# Fitting a nanobody to ribosomal protein uS8

A tyrosine sits on a helix of uS8, a protein of the bacterial small ribosomal subunit, offering both an aromatic ring and a hydroxyl group. Around it lie charged helical residues and a neighboring strand, which together made up the site for this nanobody. All structures and outcomes here are a model's predictions, and none has been tested experimentally.

Target sequence: MVNHSVSDFIIRIKNAAKARRREIKIPYTRIGRDIAKVLYGEGFLEEVREEKSGNNKVLSIKLKYKNRVPILTDVQIVSKPSLRIYSSSRNLVANQRKGMYTIILSTNKGIMTGNDAQKKKVGGEALFKIW

Starting nanobody: QVQLVESGGGLVQAGDSLRVSCAGSGFLFDFFRVGWFRQAPGKEREFVASIDDSGSTYYADSVRGRFTISRDNAESMMYLQMNSLKPEDTAVYYCAAANPNPPDPTSPSSYAYWGQGTQVTVSS

Backbone model:
Amino acid sequence: MVNHSVSDFIIRIKNAAKARRREIKIPYTRIGRDIAKVLYGEGFLEEVREEKSGNNKVLSIKLKYKNRVPILTDVQIVSKPSLRIYSSSRNLVANQRKGMYTIILSTNKGIMTGNDAQKKKVGGEALFKIW
Amino acid sequence: QVQLVESGGGLVQAGDSLRVSCAGSGFLFDFFRVGWFRQAPGKEREFVASIDDSGSTYYADSVRGRFTISRDNAESMMYLQMNSLKPEDTAVYYCAAANPNPPDPTSPSSYAYWGQGTQVTVSS
């Protein structure tokens, strides 16, 4: 089961993309920052900054666009409780490439894509798919 | 405003060591691949070394075994330790930053942000 903080974070980004917003601000969490780092490296985000909003810290996130269309098309929360993806699964890599989506995992070495987990030979809990 | 500022360049003798530093500001330093390029007079800018966001390092063949790249994400710093320096290492050394997984991490076109450069001169 994806925890509330992860689903809240990624749904805010999904909704911003659907609304064609260029920038949003989300309350800071460490897991949100870690997710934003992965999304930035995968080319979904143009910029990520940390800002103060009064006494509170926020993540300021700019969505990446190509030809006035957001690179981020959609997000699918992984709804099965305790879904675990093993780094040795050939089907993980093949299915990701065929579906043209990126799977995001929580592993003992941090938040990463399914491809990175395979390279680092770690497994983890699936959080969401993004494309 | 993104800034990359090099320091530590200077004049040294062949065989000496020198360490150059790069301070990053205005961005989340740990999100980026960072690297060193150099440009000698009359030559094109060439790749020296890079270090990705996870700490994996890459070196040009001409410097492997002599140069060591490192980063300190807590201080937003990158370093290049240059040992056994040769006159052909004489160049302006540039700090650069890119997305962590560029198509070609050895190409200058993969890097979006650049410093002003620091001169390293190795006399014989």

Residues are numbered sequentially along each chain, without an antibody numbering scheme. Each trial altered the best design so far, the incumbent, and was judged against it.

## CDR1, the helix and the strand

The first trial was Leu28→Tyr/Phe32→Trp. In the nanobody's CDR1 loop, Leu28 lay against the target's strand at Val48 and Glu50, while Phe32 rested on the helix tyrosine, Tyr40. The pair was a large predicted loss. The model could not place the variant reliably, and either larger ring may have crowded the interface.

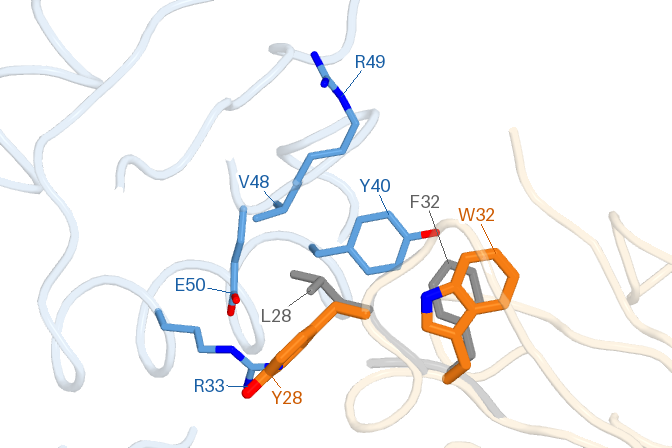
Leu28→Tyr/Phe32→Trp laid onto the incumbent's pose near Tyr40, Val48 and Glu50, with old side chains gray, new ones orange and target residues blue. The close-ups each come from a single predicted structure, whose polar contacts are dashed; the text goes by what most predictions agree on, which may be fewer bonds.

Phe32→Tyr added just a hydroxyl to the ring that touched the target's Tyr40. By the model, this variant was far less likely to bind. Its pose was uncertain, perhaps because the longer ring did not fit there.

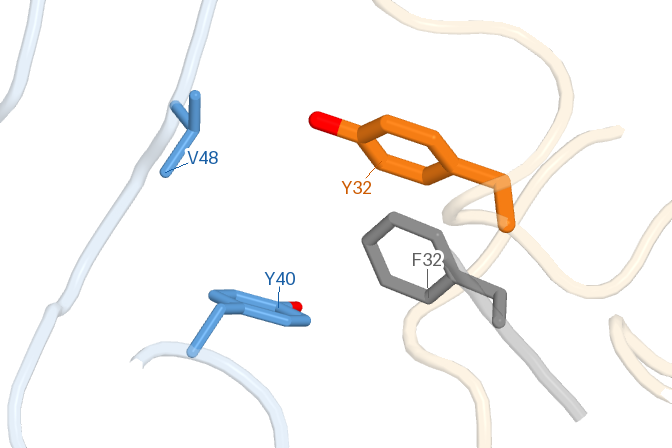
Phe32→Tyr with the target's Tyr40 and Val48.

Leu28→Asp/Phe32→Asp put acids in place of the hydrophobic residues that met the strand and Tyr40. This was predicted to be very damaging. No dependable pose emerged, plausibly because short, charged side chains make poor covers for nonpolar surface.

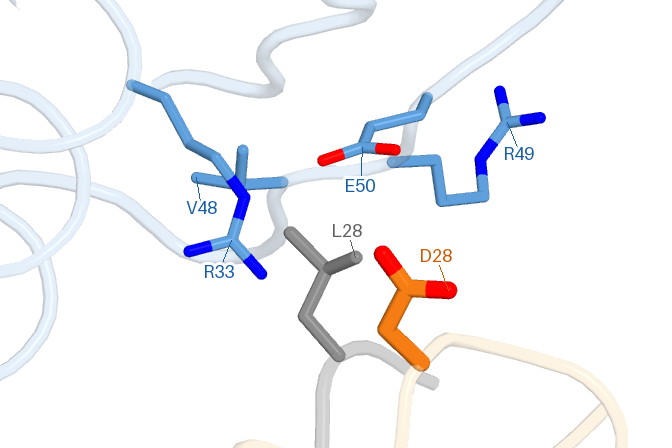
Leu28→Asp, overlaid on the incumbent's pose near the target's Arg33, Val48 and Glu50.

Phe32→Leu/Asn99→Trp changed the ring resting on Tyr40 along with a CDR3 asparagine that only grazed it. A steep predicted loss followed. With the complex ill-defined, the lost ring and the added bulk could not be told apart as causes.

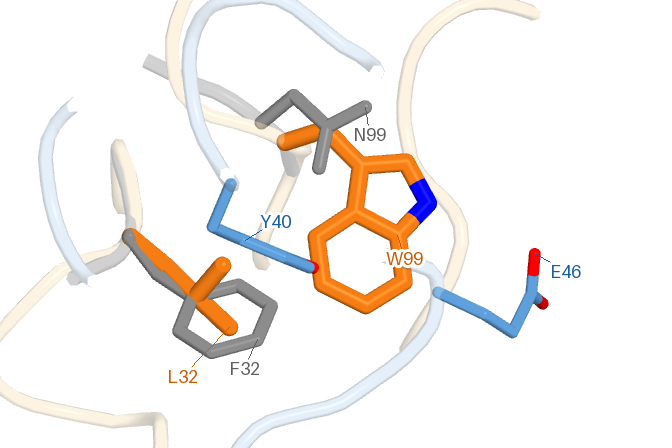
Phe32→Leu/Asn99→Trp, overlaid on the incumbent's pose by the target's Tyr40 and Glu46.

Phe31→Gln replaced a ring that spanned helix and strand, touching the target's Ala36, Lys37, Tyr40 and Val48. The model rated binding much less likely and settled on no clear arrangement. A flexible, polar amide probably could not fill that largely nonpolar hollow.

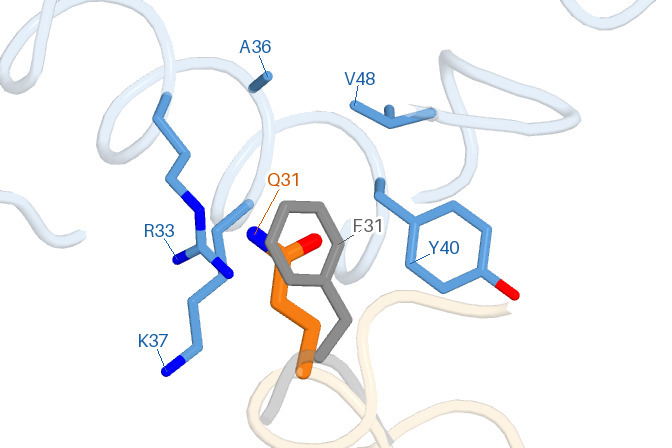
Phe31→Gln in the incumbent's pose, among the target's Ala36, Lys37, Tyr40 and Val48.

Leu28→Thr shortened the side chain lying on the target's Val48 and Glu50. It was predicted to be severely damaging. The pose became unreliable, and threonine may simply have lacked the reach to cover the valine.

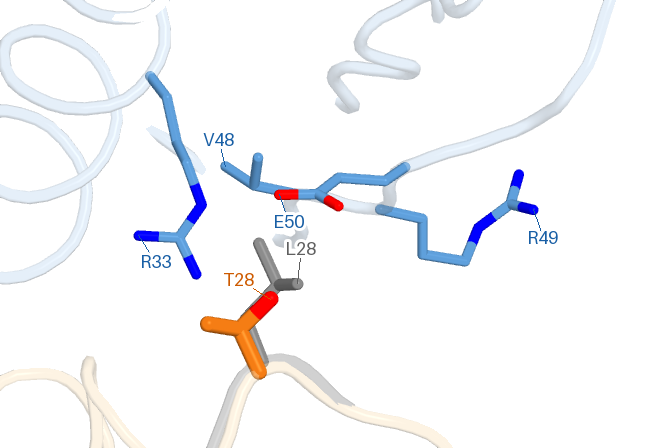
Leu28→Thr, overlaid on the incumbent's pose beside the target's Val48, Arg49 and Glu50.

Phe31→Arg put a long, basic side chain where the ring had joined helix to strand. The result was a large predicted loss, with no trustworthy complex. Besides giving up the ring, it would have brought positive charge close to the target's Arg33 and Lys37.

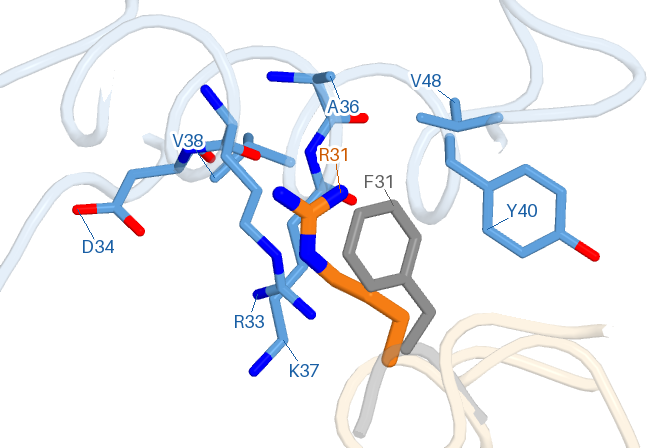
Phe31→Arg in the incumbent's pose, near the target's Arg33, Lys37 and Tyr40.

Leu28→Asp was then tried alone at the contact with Val48 and Glu50. The variant was far less likely to bind, by the model, so this replacement needed no help from position 32 to do harm. Its placement was unclear, but an acid would presumably cover the valine poorly and repel the glutamate.

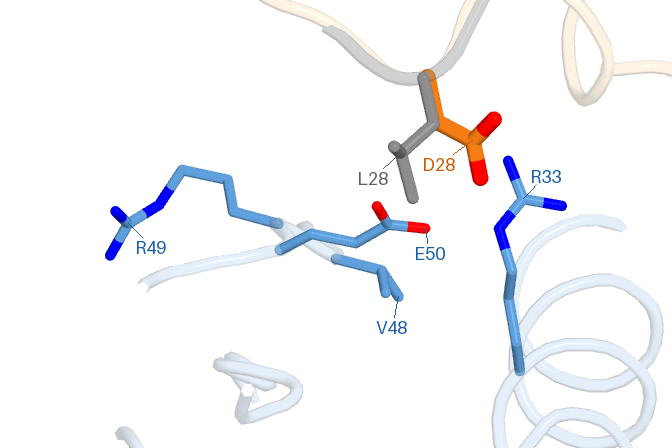
Leu28→Asp, overlaid on the incumbent's pose next to the target's Val48 and Glu50.

Phe32→Glu exchanged the ring on the target's Tyr40 for a flexible acid. The predicted damage was heavy, and the docking uncertain. Glutamate can accept a hydrogen bond from tyrosine, but it offers no flat face, which may have mattered more.

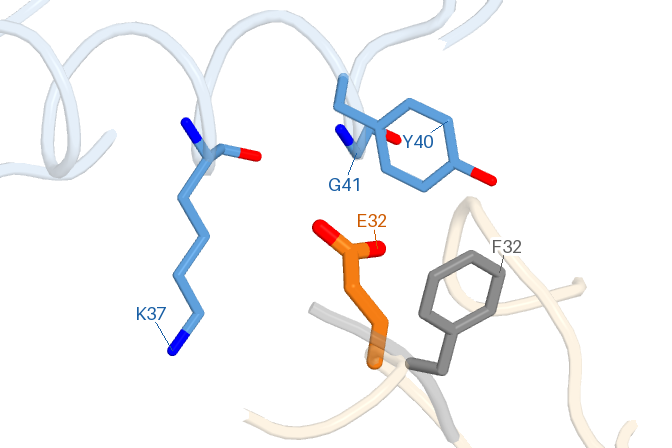
Phe32→Glu in the incumbent's pose, with the target's Lys37, Tyr40 and Gly41.

Asp30→Glu/Phe31→Leu altered the ring in the hollow and its neighbor, which formed salt bridges with the target's Arg33 and Lys37 and a backbone hydrogen bond with Lys37. These conservative replacements gave a large predicted loss. The model found no convincing pose, suggesting that shape mattered as well as chemical class at one or both positions.

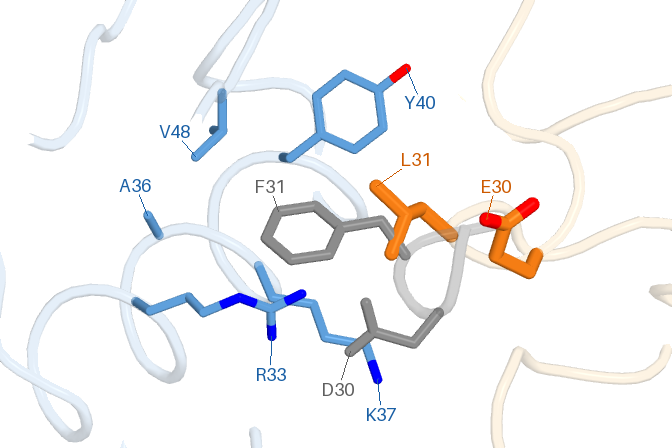
Asp30→Glu/Phe31→Leu with the target's Arg33, Lys37, Tyr40 and Val48.

Phe31→Asp/Phe32→Leu removed both of the rings that touched Tyr40. Binding became much less likely in the model, and the nanobody had no well-defined position. Burying an acid in the hollow could have been costly, although this trial did not isolate that effect.

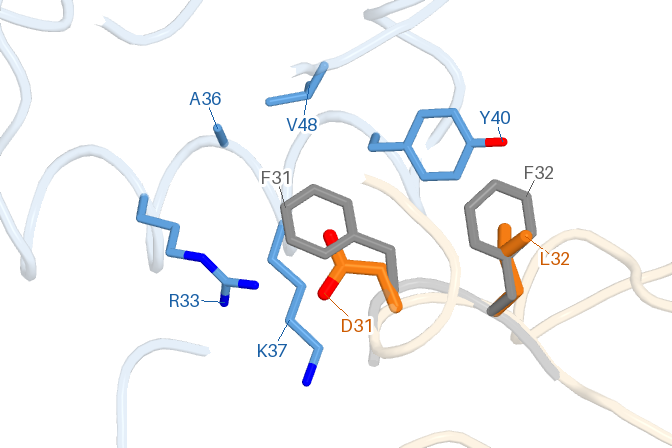
Phe31→Asp/Phe32→Leu, overlaid on the incumbent's pose around the target's Ala36, Tyr40 and Val48.

## CDR2, CDR3 and the rim of the site

Pro100→Arg replaced a CDR3 proline that sat against the target's Gly41. It was predicted to be highly damaging. There was no reliable pose to explain why, though a long, charged side chain may have suited this close approach to the helix poorly.

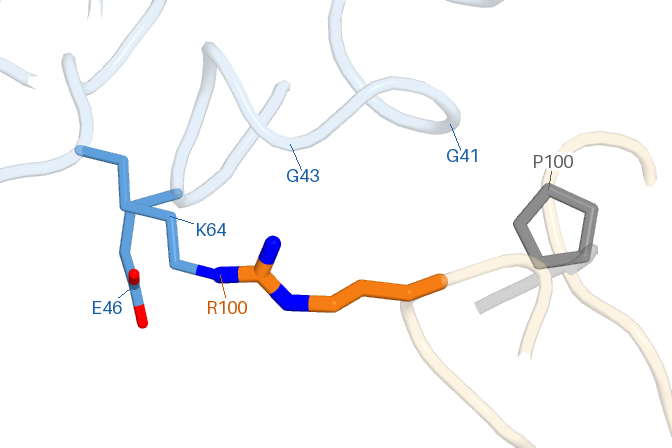
Pro100→Arg in the incumbent's pose, near the target's Gly41, Glu46 and Lys64.

Ser54→Thr/Asn101→Arg changed a CDR2 serine that brushed the target's Lys120 and a CDR3 asparagine with no lasting contact. The pair was predicted to be advantageous and became the incumbent. Thr54 leaned on Lys120 and made a backbone hydrogen bond with it, while Arg101 formed a salt bridge with the target's Asp116. The nanobody's Asp53 traded its salt bridge with Lys37 for a backbone hydrogen bond. Widening the interface probably helped, though neither replacement could be credited alone.

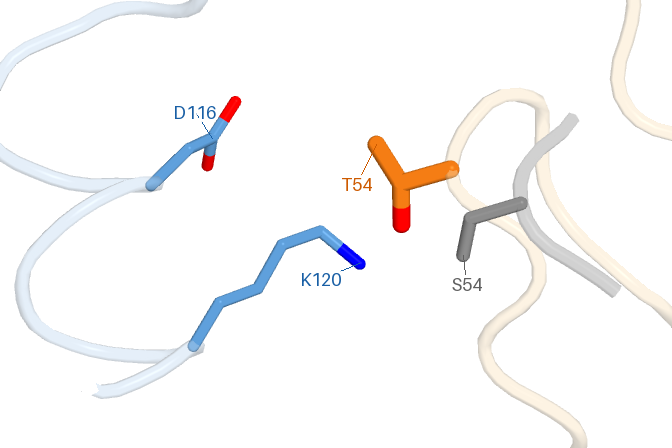
Ser54→Thr with the target's Asp116 and Lys120.

## Around Tyr40 and its neighbors

Next came Phe32→His/Ala112→Lys. In the new incumbent, Phe32 only skimmed the target's Tyr40, and Ala112 in CDR3 had no steady partner. The outcome was a predicted gain, and both replacements were carried forward. His32 lay against Tyr40 and hydrogen-bonded to it, and Lys112 also hydrogen-bonded to that tyrosine. Phe31 picked up contact with the target's Arg33, while Asp53 lost its backbone bond to Lys37.

Histidine may have fitted because it is a compact ring with a polar edge, whereas tyrosine was longer and glutamate had no ring. However, it arrived with Lys112 and in a changed background, so its own share was unknown.

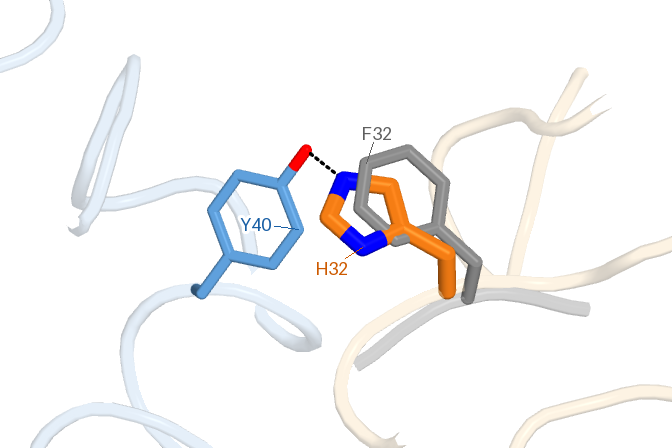
Phe32→His beside the target's Tyr40.

Leu28→Tyr/Asp30→Glu enlarged both the leucine on the strand and the acid that engaged Arg33 and Lys37. By the model, the variant was far less likely to bind. The nanobody's Tyr28 spread across the target's Arg33, Val48, Arg49, Glu50 and Leu59, with a hydrogen bond to Glu50, and Lys112 reached the backbone of Glu46. But Glu30 kept only the Arg33 salt bridge, and Phe31 lost touch with Ala36. The new contacts may have come at the price of unseating CDR1 from the helix.

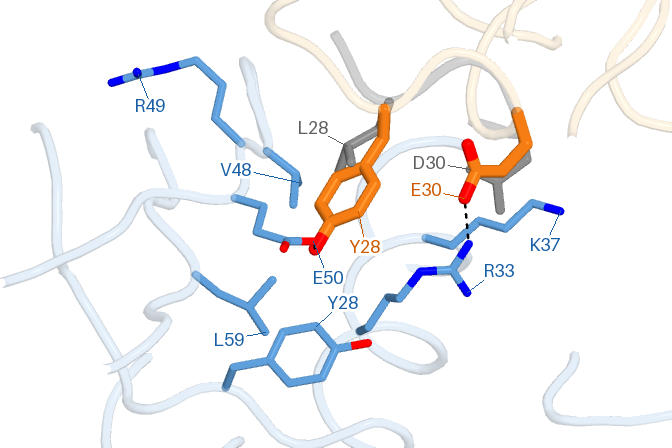
Leu28→Tyr/Asp30→Glu with the target's Arg33, Lys37, Val48, Glu50 and Leu59.

Asn99→His/Pro100→Tyr changed an asparagine that now hydrogen-bonded to the target's Tyr40 and a proline that touched Tyr40 and Gly41. This was a predicted loss, and the incumbent stayed. Tyr100 covered Lys37, Tyr40 and Gly41 and bonded to the backbone of Lys37, whose salt bridge passed from the nanobody's Asp30 to Asp53. His99 touched Tyr40 without a hydrogen bond, and Lys112 gave up its own bond to Tyr40 while gaining a salt bridge with the target's Glu46. Losing those polar links to the tyrosine may have outweighed the additions.

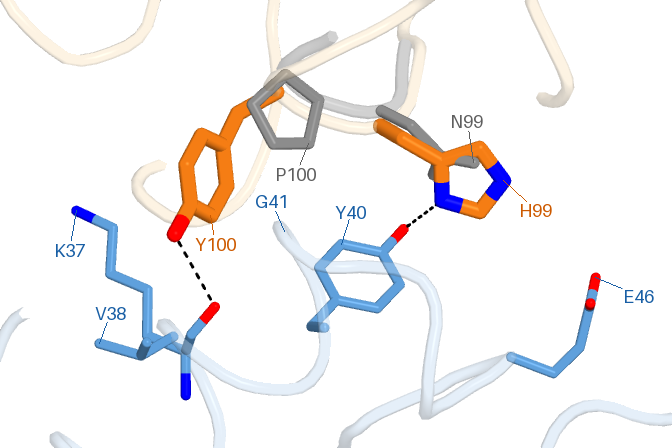
Asn99→His/Pro100→Tyr with the target's Lys37, Tyr40, Gly41 and Glu46.

Phe31→Leu/Tyr113→Gly removed the ring in the hollow and a CDR3 tyrosine in faint contact with the target's Glu47 and Arg49. The pair was predicted to be very damaging and left the pose unresolved. Leucine may have underfilled the hollow, or glycine may have loosened the loop.

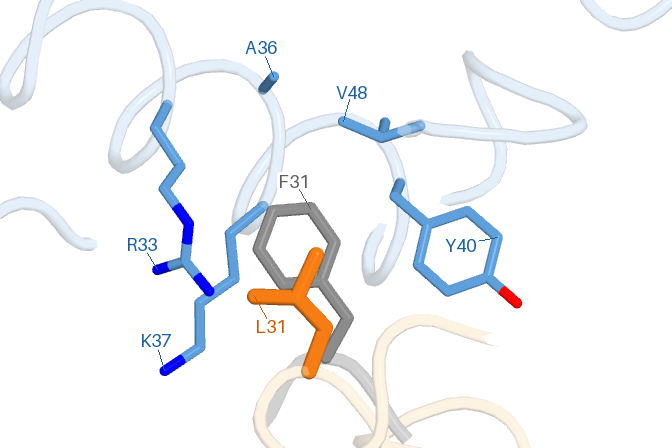
Phe31→Leu among the target's Arg33, Ala36, Lys37, Tyr40 and Val48.

Pro100→Tyr was tried alone, replacing the proline on Tyr40 and Gly41. The variant was more likely to bind, by the model, and became the incumbent. Tyr100 again lay over Lys37, Tyr40 and Gly41 and bonded to the Lys37 backbone, and the salt bridge again moved from Asp30 to Asp53. Asn99 now nestled against Tyr40, shifting its hydrogen bond to that residue's backbone, and Lys112 kept its bond to Tyr40.

Glycine leaves a helix surface open, which probably suited a flat ring better than it had suited arginine. The comparison also singled out Asn99→His as the costly half of the earlier pair.

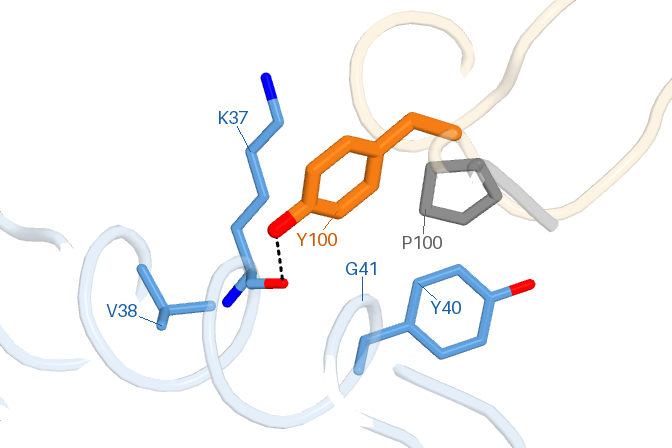
Pro100→Tyr with the target's Lys37, Val38, Tyr40 and Gly41.

## What this surface asks of a binder

The best design overall carried Phe32→His/Ser54→Thr/Pro100→Tyr/Asn101→Arg/Ala112→Lys. It had a confidently modelled interface and was predicted to be far more likely to bind than the start.

Final nanobody: QVQLVESGGGLVQAGDSLRVSCAGSGFLFDFHRVGWFRQAPGKEREFVASIDDTGSTYYADSVRGRFTISRDNAESMMYLQMNSLKPEDTAVYYCAAANYRPPDPTSPSSYKYWGQGTQVTVSS

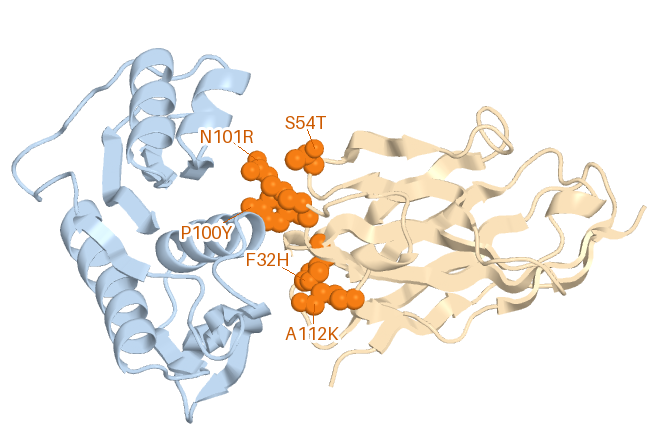
The final complex, with the target pale blue, the nanobody pale orange and the side chains that differ from the start as orange spheres.

The predictions favored keeping the core of CDR1: phenylalanine at 31 between helix and strand, leucine at 28 on the target's Val48, and a short acid at 30 paired with its Arg33. They also favored surrounding the target's Tyr40 with hydrogen-bonding partners, here His32, Asn99 and Lys112, and laying a tyrosine from position 100 over its Gly41.

Complementary charges completed the modelled interface. The nanobody's Asp53 met Lys37, its Arg101 met Glu42 and Asp116, and its Lys112 met Glu46. Thr54 came with a predicted gain but was not among the final design's main contacts.

The predictions argued against short polar or acidic residues at 28, polar or charged ones at 31, tyrosine or glutamate at 32, histidine at 99 and arginine at 100. Extra contacts were poor compensation when they came with a looser hold on the helix.